The target is a GreA/GreB family elongation factor from a Bacteroidales bacterium.

Target sequence: MSRGFVKEGDQEEVPMLTPRAYLPAGVENFVTSTGMQALKDEREALLTERKQYEGVDNNDARVNNNYLTAKLQQLEERIRTARVLDYDPQRQHDVAFGAVIQYKNLNNGQVAEYRIVGVDEANIMQGRISFISPLSKVLMNKKVGDVVTFNTPNGEVKMEILSIQ

Starting minibinder: SPKRAKELYKEFEKIAKEEGAPKKLLKFLRDLRKQVKDKDARKVLENIEKVLEEEEKKMKKRGEKKMKNPRVVKDVLDGFNSFLVTPLV

In silico complex, binder last:
Amino acid sequence: MSRGFVKEGDQEEVPMLTPRAYLPAGVENFVTSTGMQALKDEREALLTERKQYEGVDNNDARVNNNYLTAKLQQLEERIRTARVLDYDPQRQHDVAFGAVIQYKNLNNGQVAEYRIVGVDEANIMQGRISFISPLSKVLMNKKVGDVVTFNTPNGEVKMEILSIQ
Amino acid sequence: SPKRAKELYKEFEKIAKEEGAPKKLLKFLRDLRKQVKDKDARKVLENIEKVLEEEEKKMKKRGEKKMKNPRVVKDVLDGFNSFLVTPLV
């Protein structure tokens, strides 16, 4: 069939993609409701961008279309596997997925605040850490007032949980 | 630690806006990769490096001194954020 033709430039037209945020095999793809909406918004943005090359017959348009298609494939898998889970502070009191945790570093007296979120939602500059991070793992299931020890190669860091929301 | 990761991101982002950013970022990532043992984390860094290598090549063709393609800038910054928020840093 004519559709069996190898697409022109396939071996050179799919640019190297930076992988989406790492999610280990066998780990559930938890997302917050805001995170699910962000994935859907990203999908719409990529579809809109790809539409700009619809009907454009040149090599540059083909390369961009292939790139955006590959990005959409990665994103569609994240949307398909997403399990929406939000923290409900009226029913939950321990650290869990979606919670905002404020803690005091007892070594230096500094207070820090982080939200535990899905891997695609993590952003270090906005104070969002993924639920698979080492910090998230030591905080998980803890209560306000708990003192948690975080062991690093440079020594122990003691943290007192001040609030969970 | 999240504090160290935040410092690394700020430094990376600052370099991304400089003249000759791809070469500087490639050196930054290659030095960092020497400290990373995890195979998957190393692959994330390698993929960012390949994107930067391609961008450097394109910038030389265009006579550009700074990274101007917003797609490439976003992909590189998102990729580095993804590396920093893995359980391996």
């Amino acid at each position: 069939m004519s559709r069996g033709f190898v697409k022109e430039g396939d071996q050179e037209e799919v640019p190297m993609l930076t992988p989406r945020a790492y999610l280990p095999a066998g780990v559930e793809n938890f997302v917050t409701s805001t995170g699910m909406q962000a994935l859907k918004d990203e999908r719409e943005a990529l579809l809109t961008e790809r539409k700009q090359y619809e009907g454009v017959d040149n090599n540059d348009a083909r390369v961009n279309n292939n790139y955006l298609t590959a990005k959409l494939q990665q994103l569609e898998e994240r949307i398909r596997t997403a399990r929406v889970l939000d923290y409900d502070p009226q029913r939950q009191h321990d650290v869990a997925f979606g919670a905002v945790i404020q803690y005091k570093n007892l070594n230096n007296g500094q207070v820090a605040e982080y939200r535990i979120v899905g891997v695609d939602e993590a952003n270090i500059m906005q104070g969002r850490i993924s639920f698979i991070s080492p910090l998230s793992k030591v905080l998980m299931n803890k209560k306000v007032g708990d003192v948690v020890t975080f062991n690093t190669p440079n020594g122990e860091v003691k943290m007192e949980i001040l609030s969970i929301q | 630690s999240p504090k160290r990761a935040k410092e690394l991101y700020k430094e990376f982002e600052k370099i991304a806006k400089e003249e000759g950013a791809p070469k500087k970022l490639l050196k930054f990532l290659r030095d960092l990769r020497k400290q990373v043992k995890d195979k998957d984390a190393r692959k994330v860094l390698e993929n960012i490096e390949k994107v930067l290598e391609e961008e450097e090549k394109k910038m030389k063709k265009r006579g550009e001194k700074k990274m101007k393609n917003p797609r490439v800038v976003k992909d590189v910054l998102d990729g580095f954020n993804s590396f920093l928020v893995t359980p391996l840093v």

Every structure and binding effect described here is a computational prediction, not a measurement.

What do P2M/K50N, in binder helices 1 and 3, do to the starting template?

Result: The candidate ranks about the same and is not kept. Methionine stays against target Y114, trading the proline's contact with L135 for I124, another hydrophobic neighbor. N50 meets target M16, as lysine did.

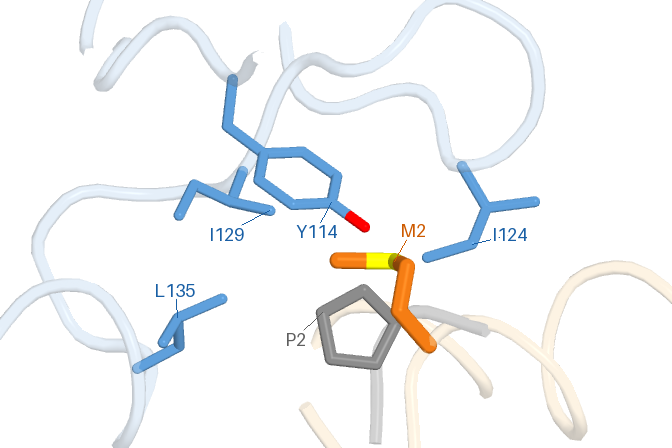
P2M beside target Y114, I124, I129 and L135, with the old side chain gray, the new one orange and target residues blue. Each close-up shows one of several predicted models, with close polar atoms joined by dashes; the discussion ignores those that don't recur across predictions.

How about K3E/V89T, near opposite ends of the binder?

Result: This pair ranks higher and becomes the template. K3 only grazed target Q110, whereas E3 hydrogen-bonds to Y103. V89 had no stable partner, and T89 just brushes target P134. The new hydrogen bond may help, but neither mutation is tested alone.

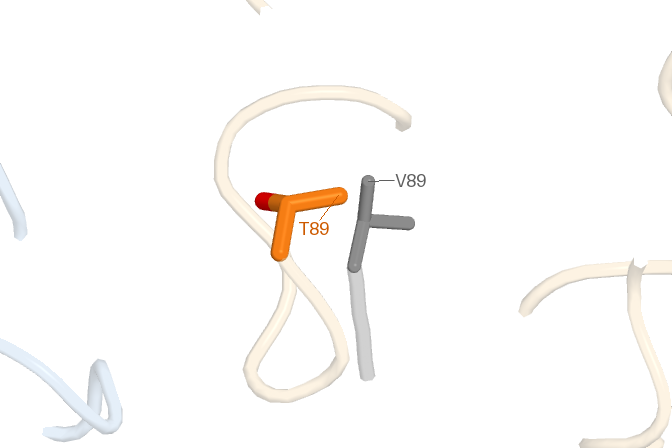
V89T, with no target residue near enough to draw.

What happens with V51I in helix 3?

Result: The ranking holds level, so valine stays. Isoleucine rests against target M16 just as valine does, and its extra carbon finds no new partner.

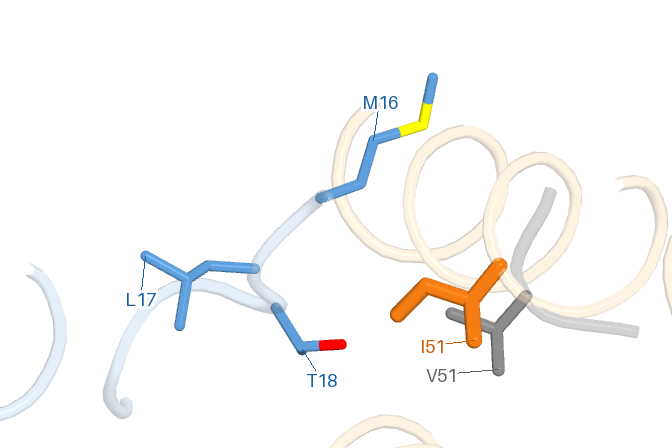
V51I beside target M16, L17 and T18.

And V51W at the same position?

Result: It ranks about the same and is set aside. Tryptophan reaches beyond target M16 to L17 and T18 and hydrogen-bonds to the M16 backbone. However, helix 1 loses contacts with target Y103, Y114 and L135, which may offset the wider coverage.

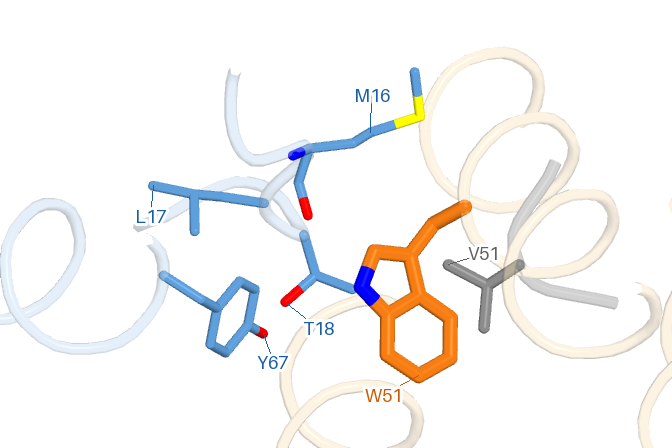
V51W with target M16, L17, T18 and Y67.

What does K6M do in helix 1?

Result: The rank is essentially unchanged, and so is the template. Methionine touches the same target residues as lysine: Y114, I124 and M125. That suggests the long carbon chain matters more here than the charge.

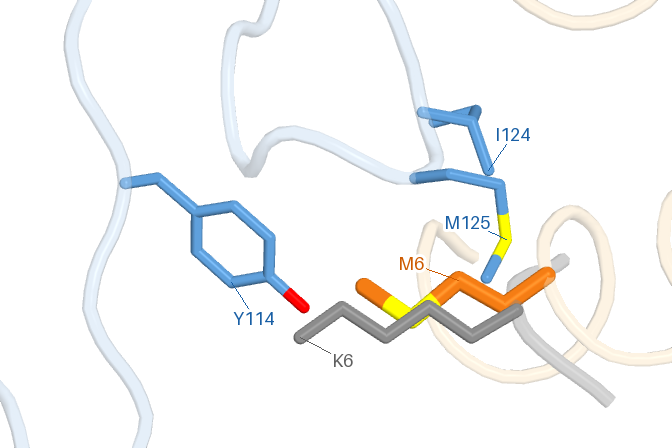
K6M beside target Y114, I124 and M125.

How does A5S/R71I/D75E fare?

Result: It ranks lower and is dropped. In the template, A5 sits against target I124, binder R71 forms a salt bridge with target E49, and D75 hydrogen-bonds to target T18 and Y67. Isoleucine cannot make that salt bridge, but the candidate's placement is too uncertain to read its contacts or blame one mutation.

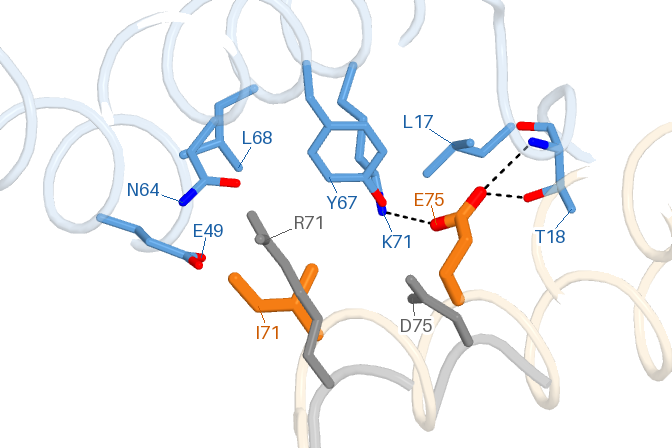
D75E and R71I among target T18, E49, N64, Y67 and K71.

What about K10A/R71D, in helices 1 and 4?

Result: The pair ranks lower, leaving the template in place. Alanine loses lysine's contact with target M125, while aspartate puts a negative charge near target E49, where arginine made a salt bridge. Repulsion is a likely cost, though the shorter side chain at 10 may contribute.

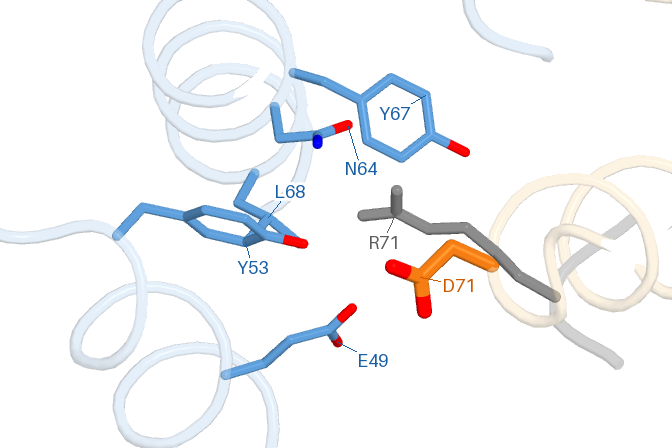
R71D near target E49, Y53, N64, Y67 and L68.

Where does N47D/V51W land?

Result: It ranks higher, and both mutations carry forward. D47 touches target P19 as asparagine did, and W51 spans M16, L17 and T18. Binder V44 and I48 now reach P19 too. Since V51W alone made no difference, N47D seems to tip the balance, perhaps together with the tryptophan, by settling helix 3 against this target loop.

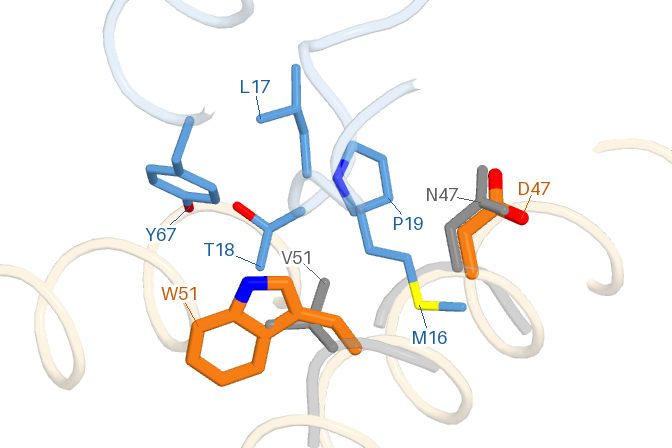
V51W and N47D by target M16, L17, T18 and P19, with the old binder overlaid on the new pose.

What does P87F do at the end of helix 4?

Result: The candidate ranks far higher and is the new template. Proline lay against target I132 and P134, but phenylalanine meets Y22 instead, and binder D40 gains a hydrogen bond to that tyrosine. Contact between the aromatic rings plausibly drives the gain. Replacing proline, which lacks a backbone NH, may also steady the helix.

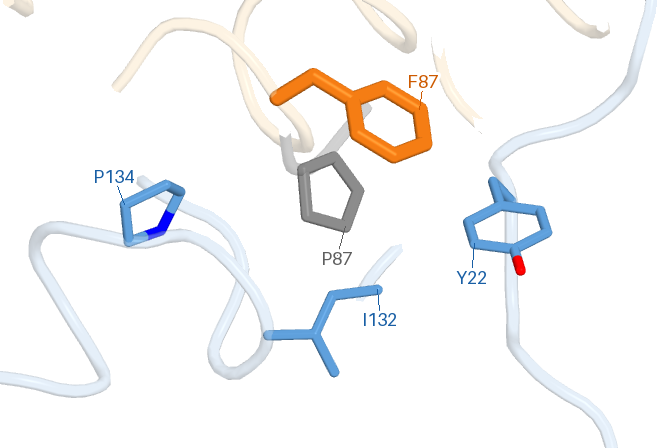
P87F with target Y22, I132 and P134.

How does helix 3 respond to I48L/E54L?

Result: With no real change in rank, neither mutation is kept. L48 retains target P19 and adds T18, while L54 takes over glutamate's contact with M16. A more hydrophobic surface here brings no evident benefit.

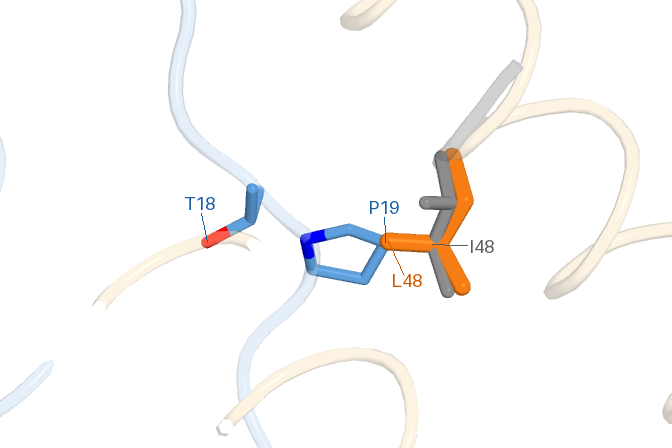
I48L beside target T18 and P19.

And E54D on its own?

Result: This ranks level with the template, so E54 remains. The shorter acid still reaches target M16, suggesting that exact length matters little here.

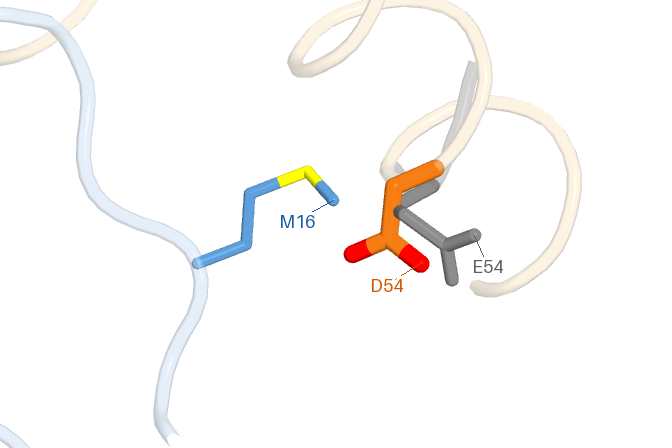
E54D beside target M16.

What comes of R71Y/V76S in helix 4?

Result: The candidate ranks lower and is discarded. Tyrosine hydrogen-bonds to target E49 and Y53 and lies against Y67 and L68, but gives up arginine's salt bridge to E49 and hydrogen bond to N64. Serine loses valine's faint contact with target T18. Either mutation could be responsible.

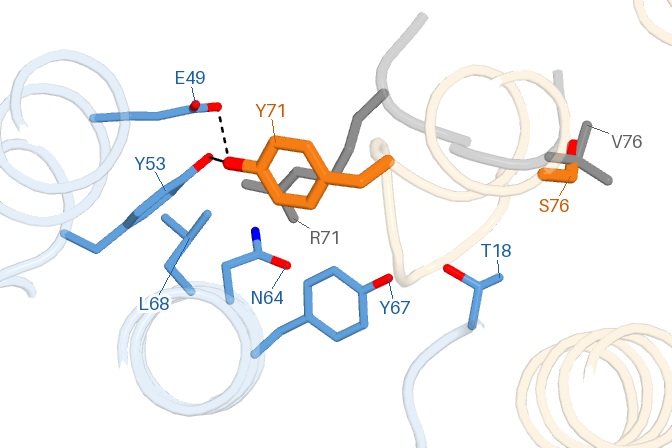
R71Y and V76S with target T18, E49, Y53, N64, Y67 and L68.

How do the substitutions Y9L/F87Y perform?

Result: They rank far lower and are not adopted. Y9 covered target I124 and M125, but the smaller leucine keeps only M125, and binder A5 loses I124 as well. Y87 still meets target Y22. Uncovering I124 is the more visible cost, although the added hydroxyl at 87 cannot be ruled out.

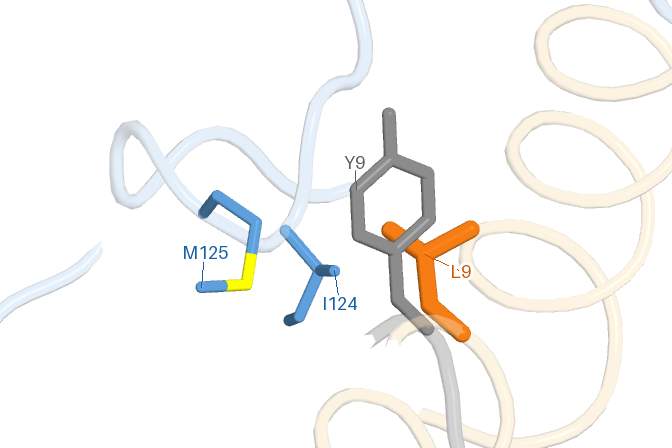
Y9L beside target I124 and M125.

What is the effect of D47P/R71Y?

Result: This combination ranks lower, and the template stands. P47 still touches target P19, but binder I48 no longer does, and proline may distort helix 3. Y71 again replaces the salt bridge to target E49 with a hydrogen bond. Both candidates with Y71 rank lower, which casts doubt on it without isolating it.

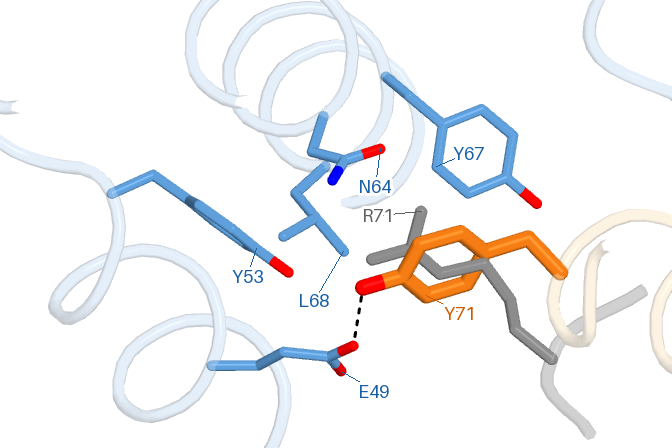
R71Y among target E49, Y53, N64, Y67 and L68.

What happens with W51V/R71H/V85T, which includes a return to valine at 51?

Result: The trio ranks higher and takes over as the template. V51 keeps target M16, L17 and T18, losing tryptophan's hydrogen bond. H71 hydrogen-bonds to target E49 and stays against Y67, so the salt bridge appears dispensable. T85, shaped much like valine, keeps target A122, N123 and I124 and adds a backbone-to-backbone hydrogen bond with S130. That bond also appeared in candidates that ranked level, and no single mutation can take the credit.

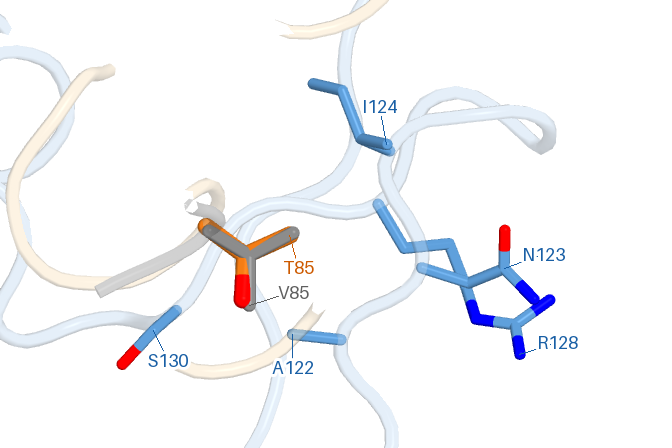
V85T with target A122, N123, I124, R128 and S130.

How does helix 1 take K6D/K10Y?

Result: The rank falls, so both lysines stay. D6 only skims target I124 and M125, and Y10 fails to hold lysine's contact with M125. Long, flexible side chains seem to suit this hydrophobic patch better than a short acid or a rigid ring.

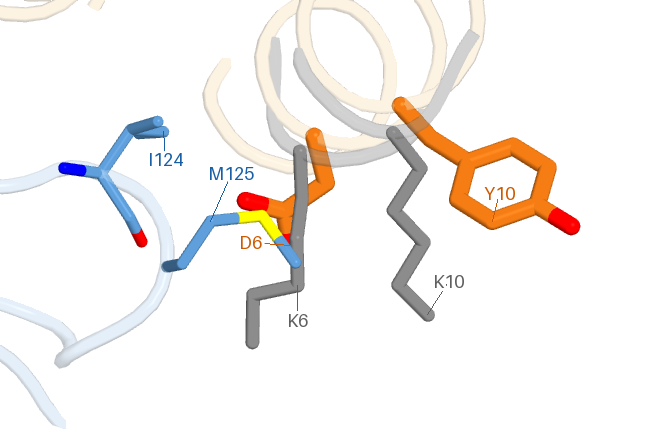
K6D and K10Y near target I124 and M125.

What does T85H do in helix 4?

Result: It ranks far lower and is rejected. Histidine retains target A122 but loses N123, I124 and the backbone hydrogen bond with S130. Binder Y9 also comes away from I124. The ring is probably too bulky for a site that accommodates valine or threonine.

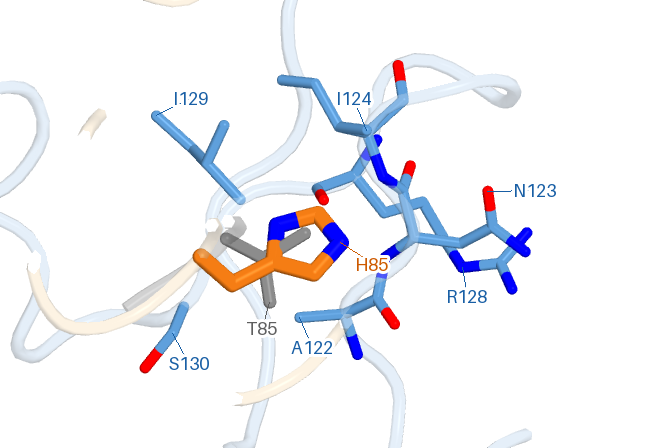
T85H among target A122, N123, I124, R128, I129 and S130.

Where does E54S/T86A leave the design?

Result: It ranks about the same, so the template is retained. S54 makes only slight contact with target M16, where glutamate rested against it, and A86 touches target I132 as threonine did. Neither larger side chain seems essential.

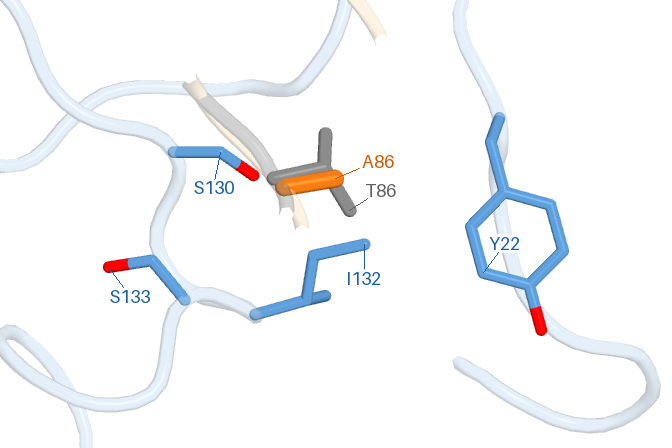
T86A with target Y22, S130, I132 and S133.

The best design overall carries K3E/N47D/R71H/V85T/P87F/V89T. It ranks far higher than the start, and its interface is predicted with confidence.

Final minibinder: SPERAKELYKEFEKIAKEEGAPKKLLKFLRDLRKQVKDKDARKVLEDIEKVLEEEEKKMKKRGEKKMKNPHVVKDVLDGFNSFLTTFLT

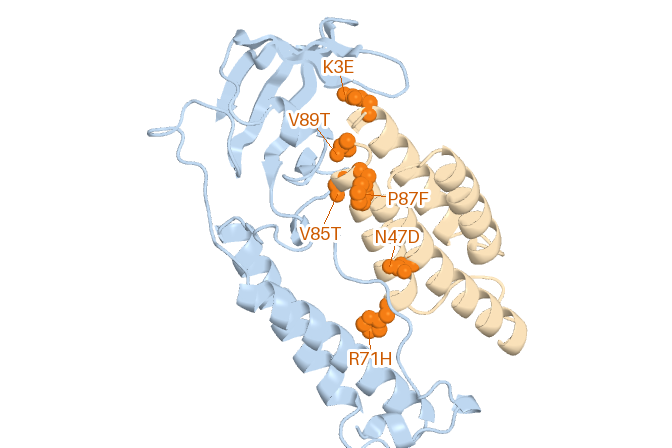
The final complex, with the target pale blue, the binder pale orange and side chains that differ from the start as orange spheres.

What does this target want from a binder? The predictions favor an aromatic ring against target Y22, supplied by binder F87, the clearest single gain, with D40 hydrogen-bonding to the same tyrosine. At binder position 85 they favor a small branched side chain, threonine or valine, against target A122 to I124, with the backbone able to pair with S130. Binder N81 adds hydrogen bonds to that loop's backbone.

They also favor keeping target I124 and M125 covered, using tyrosine at binder position 9 and long side chains at 6 and 10. Facing target E49 and Y67, histidine or arginine suits position 71, supported by D75, which hydrogen-bonds to Y67 and forms a salt bridge with target K71. Along target M16 to P19, aspartate looks useful at 47 and valine is enough at 51, while 54 tolerates varied chemistry.

The clearest thing to avoid is a bulky ring at 85. On evidence from combined mutations, the predictions also disfavor aspartate, isoleucine or tyrosine at 71, proline at 47, and substitutions that pull helix 1 away from target I124 and M125.